The target is acireductone dioxygenase from Bacillus cereus: MAQIRIHEVNTRIENEVEVSKFLQEEGVLYEKWNISKLPPHLNENYSLTDENKAEILAVFSKEIADVSARRGYKAHDVISLSNSTPNLDELLINFQKEHHHTDDEVRFIVSGHGIFAIEGKDGTFFDVELEPGDLISVPENARHYFTLQDDRQVVAIRIFVTTEGWVPIY

The starting binder is a nanobody, numbered sequentially along its chain: QWQLVESGGGLVQAGGSLRLSCTASGFTASDNLNGWYRQTAGNEREWVAFITSSGKINYADSVKGRFTISRDNAKNTVYLQMNSLKPEDTAVYYCATIIKRGGYFFSWGQGTPVTVSS

All structures and binding effects here are computed predictions, not measurements.

Trial 1 makes T52→I/G103→F. Binder T52, in CDR2, hydrogen-bonds to target E51 and lies against E51 and E55, while binder G103, in CDR3, only grazes target H76. When you put both substitutions into the binder, predicted affinity rises. I52 keeps the packing without the hydrogen bond, and F103 covers target A75, H76, F160 and T163. The added burial may help, though neither substitution is tested alone. This variant becomes the parent sequence, the best design so far, on which further trials build.

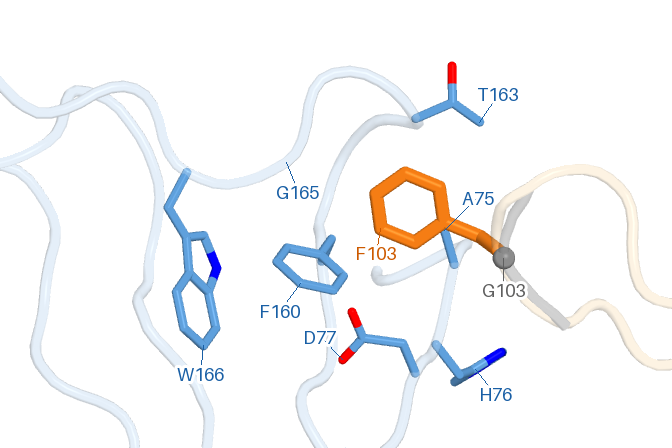
G103→F beside target A75, H76, F160 and T163, with the old side chain in gray, the new one in orange and target residues in blue. These views use one predicted model apiece and draw its polar contacts as dashes; some don't hold up in repeat predictions, and the text doesn't count them.

Trial 2 tries F103→V, replacing the ring that rests on target A75, H76, F160 and T163. Following this substitution, the modelled complex shows essentially unchanged binding, so the parent sequence stays. Valine touches target D77 and T163, which suggests that a smaller hydrophobic group can serve here.

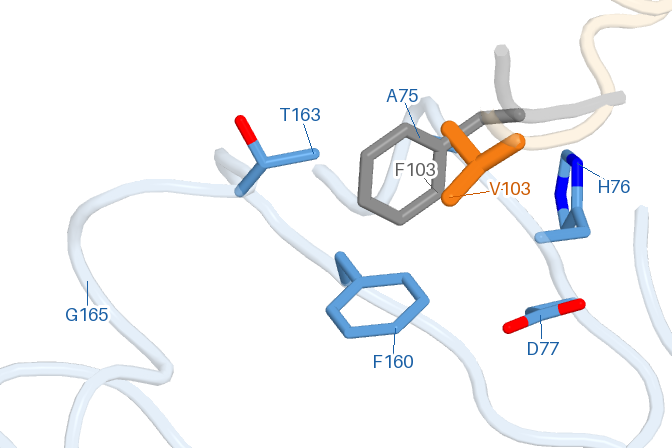
F103→V near target A75, H76, D77, F160 and T163.

Trial 3 combines F103→S/Y104→R/F106→V in CDR3. Next to F103, binder Y104 lies against target K53, A54, L57, H76 and D77, hydrogen-bonding to the D50 backbone and to H76. Binder F106 contacts target L57, S61, I64 and H76. The variant is predicted to bind far worse and is dropped. It cannot be placed reliably on the target, plausibly because so much aromatic packing disappears at once.

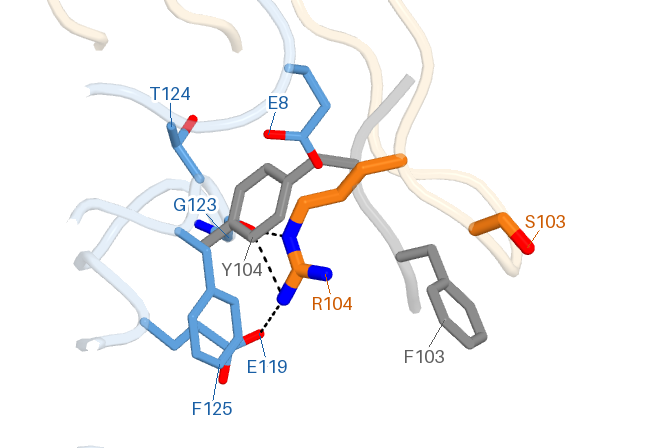
Y104→R and F103→S, with the parent overlaid on the variant's pose, near target E8, E119, G123, T124 and F125.

Trial 4 makes I52→Y/S54→G/Y104→I. Binder I52 touches target E51 and E55, binder S54 hydrogen-bonds to E51, and Y104 sits between the target's A54–L57 helical turn and its H76 strand. Predicted affinity after these substitutions is sharply reduced, and no dependable binding mode emerges. Isoleucine probably cannot match tyrosine's reach, but the CDR2 changes may share the blame.

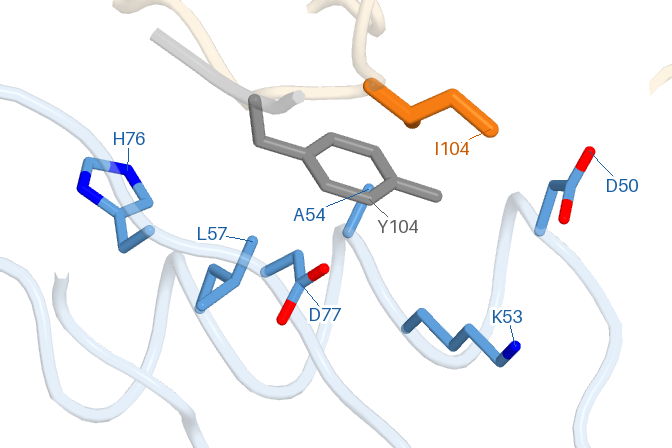
Y104→I among target D50, K53, A54, L57, H76 and D77.

Trial 5 tests F50→S at a CDR2 residue that leans on target E55, A58 and V59. With this substitution in the binder, computed affinity falls. Serine makes no lasting contact, and nearby I52 and S54 lose some of their hold on target E55 and E51. New contacts from binder Y37 do not compensate, so the ring seems useful for covering this face of the helix.

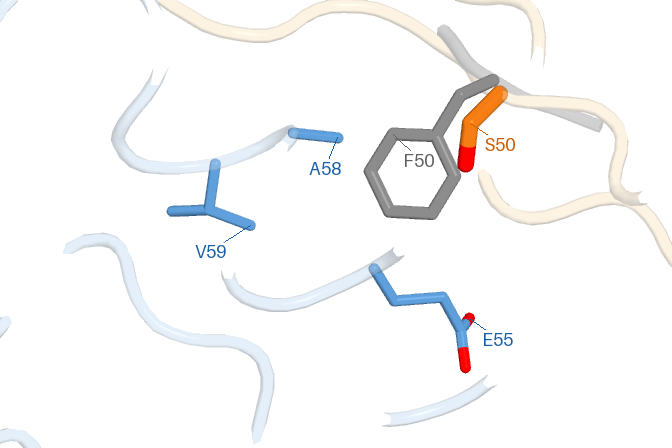
F50→S opposite target E55, A58 and V59.

Trial 6 makes L33→Y in CDR1, where leucine nestles against target A54, E55 and A58. Following the change, the complex shows severely impaired predicted binding, and the binder's position becomes uncertain. Alanines let a partner approach a helix closely, so there is probably too little room for a tyrosine ring.

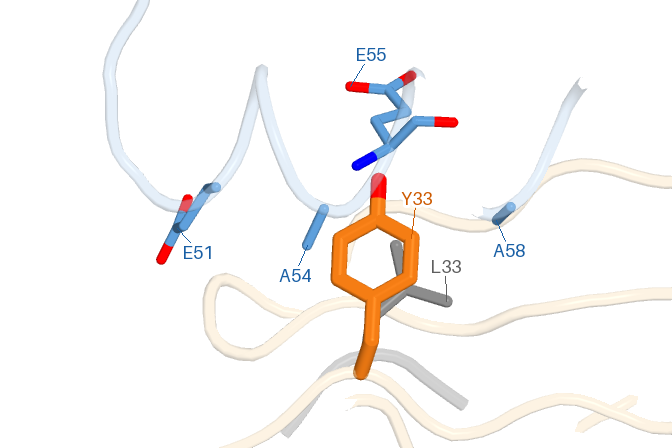
L33→Y beside target E51, A54, E55 and A58.

Trial 7 is K100→Y, at a CDR3 lysine that forms a salt bridge with target D50. The K100→Y variant is expected to bind the target worse. Tyrosine finds no steady partner, and binder F103 slips off target H76. The likeliest cost is the lost charge pair, which a neutral ring cannot replace.

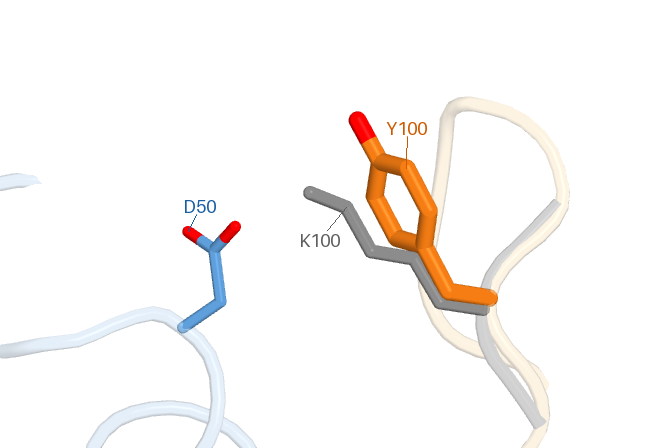
K100→Y with target D50.

Trial 8 pairs F50→W/Y104→K. Binder F50 covers target E55, A58 and V59, and Y104 occupies its site by target A54, L57, H76 and D77. Modelled affinity after the pair is greatly reduced, with no trustworthy pose to inspect. Lysine lacks tyrosine's flat packing surface and tryptophan may crowd the helix, but their effects cannot be separated.

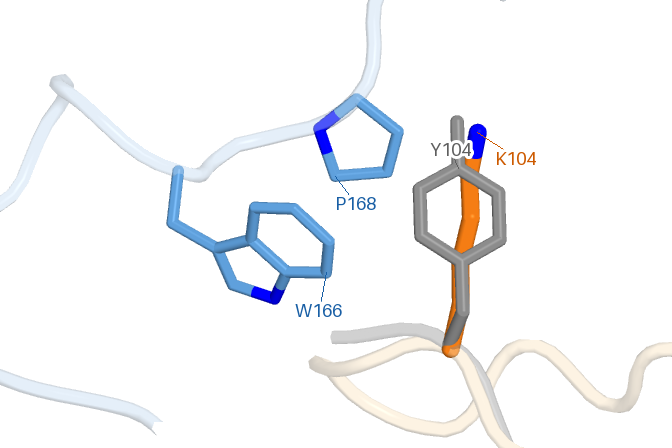
Y104→K, with the parent overlaid on the variant's pose, near target W166 and P168.

Trial 9 introduces F103→L/F105→Y/F106→Q, still on the trial 1 sequence. On the target, F103 touches A75, H76, F160 and T163; F105 touches A75 and T163; and F106 touches L57, S61, I64 and H76. When you put these into the binder, predicted affinity rises substantially, giving a new parent sequence.

L103 now meets target A75, D77, F160 and T163, and Y105 extends to target K74. Q106 stays against target S61 and H76 and hydrogen-bonds to the S61 backbone, while binder Y104 gives up a little contact. An amide may suit that partly polar spot better than a phenyl ring, though the gain belongs to the substitutions as a group.

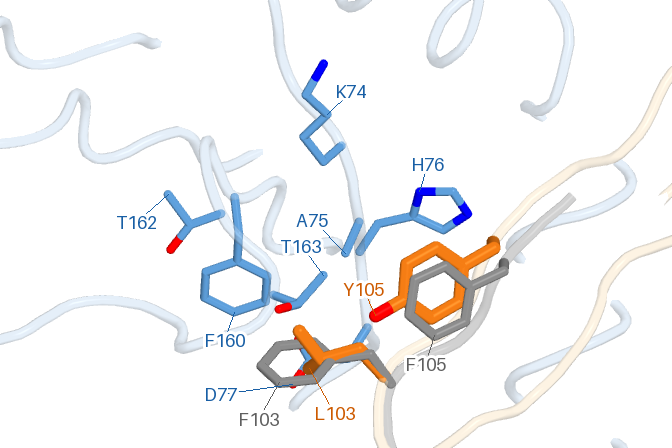
F103→L and F105→Y near target K74, A75, H76, D77, F160 and T163.

Trial 10 makes D31→N at a CDR1 position with no persistent target contact. Following it, the complex shows about the same computed binding, and the substitution is not kept. Asparagine also stays clear of the target, which probably explains why removing the charge matters little. Some framework contacts shift, including those of binder W47, without evident benefit.

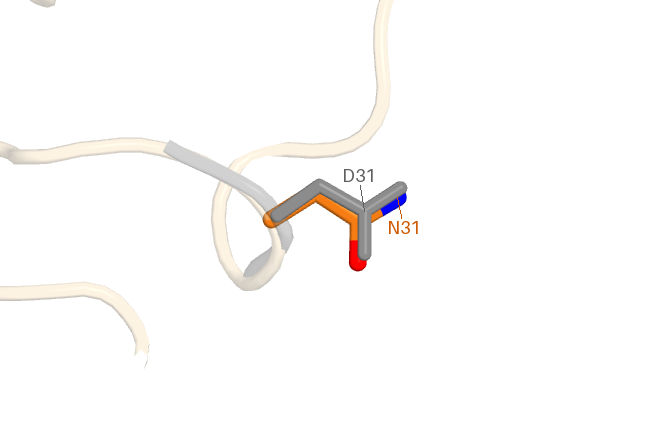
D31→N, with no target residue near enough to be drawn.

Trial 11 tries L103→Y/Q106→Y. The leucine sits on target A75, D77, F160 and T163, and the glutamine bonds to the target's S61 backbone. This variant is predicted to bind worse. Y103 reaches target E164 and G165, and Y106 bonds to the backbone of target L57 instead. Binder E44 gains a salt bridge to target K62, but binder Y37 loses its hydrogen bond to the target's A58 backbone. The larger rings may shift how the binder sits, although the contacts give no clear explanation.

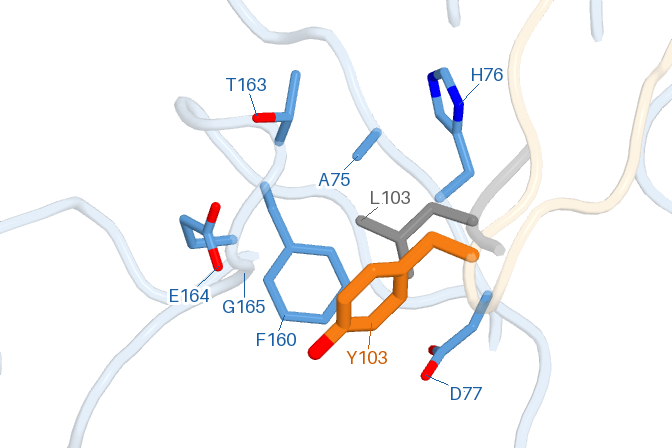
L103→Y among target A75, H76, D77, F160, E164 and G165.

Trial 12 tests Y105→Q, where the tyrosine rests on target K74, A75 and T163. Predicted affinity after this substitution is improved, and the variant becomes the parent sequence. Glutamine touches only target A75, so added contact does not account for the gain. Perhaps a flexible polar side chain is easier to accommodate here than a ring.

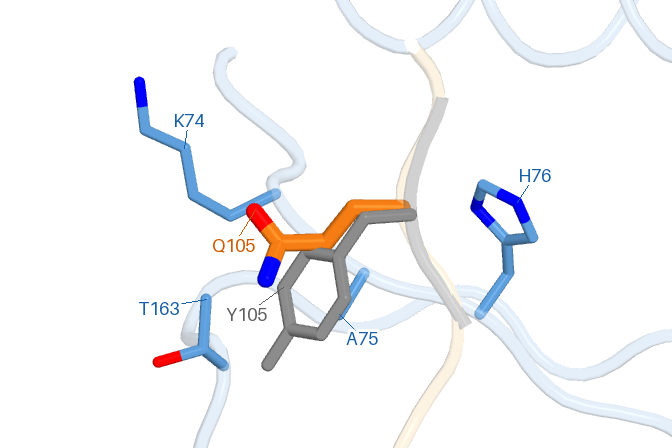
Y105→Q beside target K74, A75, H76 and T163.

Trial 13 combines I52→K/L103→F. Binder I52 lies across target E51 and E55, and L103 touches target A75, D77, F160 and T163. With both in the binder, modelled affinity holds, and the parent sequence is retained. K52 forms a salt bridge with target E55, but binder F50 and N58 lose their contacts with that glutamate. F103 trades target A75 and T163 for E164 and G165. Gains and losses may simply cancel.

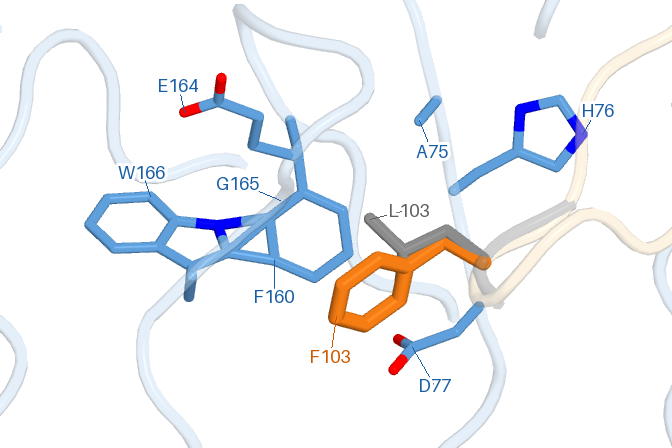
L103→F near target A75, D77, F160, E164 and G165.

Trial 14 makes I52→H, again at the residue lying over target E51 and E55. Following this substitution, the complex shows improved predicted binding, so H52 joins the parent sequence. Histidine touches the same glutamates, and no new bond explains the difference. A polar ring that can take up a positive charge is plausibly a better neighbour for carboxylates than isoleucine is.

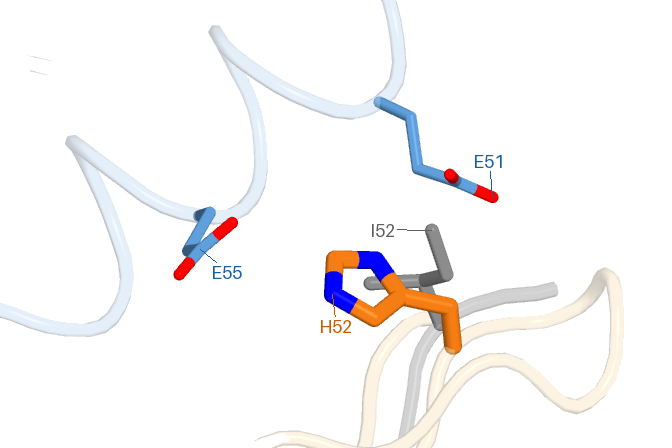
I52→H opposite target E51 and E55.

Trial 15 makes H52→T/K100→Y/Q105→E. These binder residues respectively touch target E51 and E55, pair with target D50, and touch target A75. The variant is computed to bind far worse. T52 hydrogen-bonds to target E51, but Y100 has no stable contact and E105 only skims the surface. K100→Y was already unfavorable alone. Giving up histidine and adding negative charge against an acidic site may compound that loss.

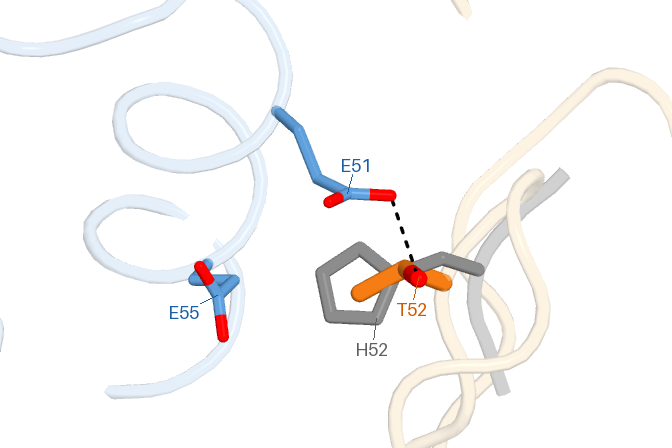
H52→T beside target E51 and E55.

Trial 16 tests K56→N at a CDR2 lysine that touches target E51. Expected affinity after the swap is about unchanged, so K56 stays. Asparagine keeps the contact and adds a hydrogen bond to E51. That bond may do little more than replace one to water, or offset the lost positive charge.

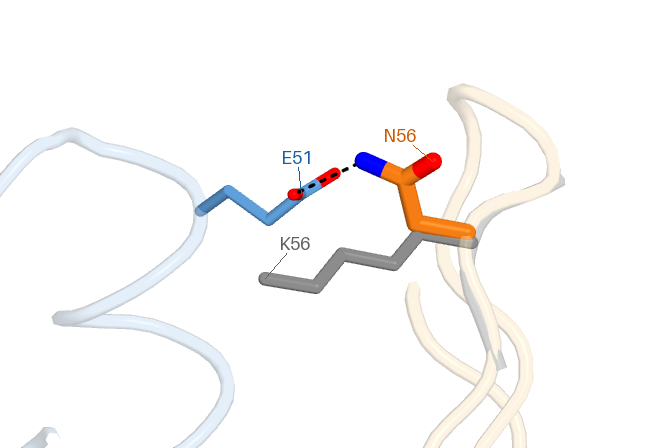
K56→N with target E51.

Trial 17 combines H52→Y/Y104→V/Q105→S. Binder H52 rests on target E51 and E55, and Q105 on target A75. Y104 contacts target A54, L57, H76 and D77 and pairs backbone to backbone with H76. When you put these into the binder, predicted affinity falls steeply, and no convincing arrangement of the complex emerges. Valine probably leaves the tyrosine's site underfilled, though the other substitutions may contribute.

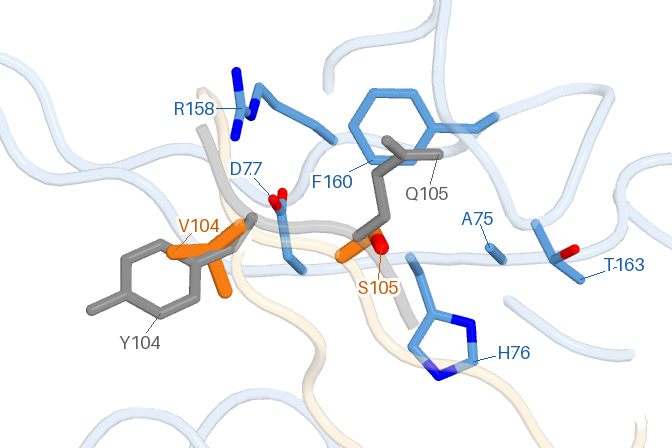
Y104→V and Q105→S, with the parent overlaid on the variant's pose, near target A75, H76, D77, R158, F160 and T163.

The best design overall comes from trial 14, carries T52→H/G103→L/F105→Q/F106→Q, and is predicted to bind far better than the starting nanobody: QWQLVESGGGLVQAGGSLRLSCTASGFTASDNLNGWYRQTAGNEREWVAFIHSSGKINYADSVKGRFTISRDNAKNTVYLQMNSLKPEDTAVYYCATIIKRGLYQQSWGQGTPVTVSS

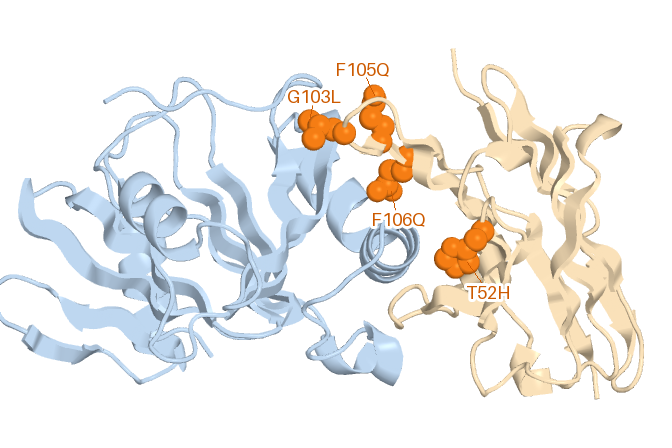
The whole final complex, with the target in pale blue, the binder in pale orange and side chains that differ from the start as orange spheres.

For this target, the predictions favor a binder that covers the helix around A54, L57, A58 and V59 with well-fitted hydrophobic groups. That means leucine at binder position 33, phenylalanine at 50, and tyrosine at 104, bridging to the target's H76 strand. Every variant lacking Y104 fares far worse, although each also carries other substitutions. The target's acidic D50, E51 and E55 are best met by lysine at binder position 100 and histidine at 52, alongside hydrogen bonds from binder S54 and N58.

Around Y104, the predictions favor a moderate hydrophobic side chain such as leucine at 103 and glutamine at 105 and 106, with Q105 the only one of these supported by a substitution of its own. They argue against enlarging L33 to tyrosine, shrinking F50 to serine, giving up the K100 salt bridge, replacing Y104, or placing tyrosines at 103 and 106 together.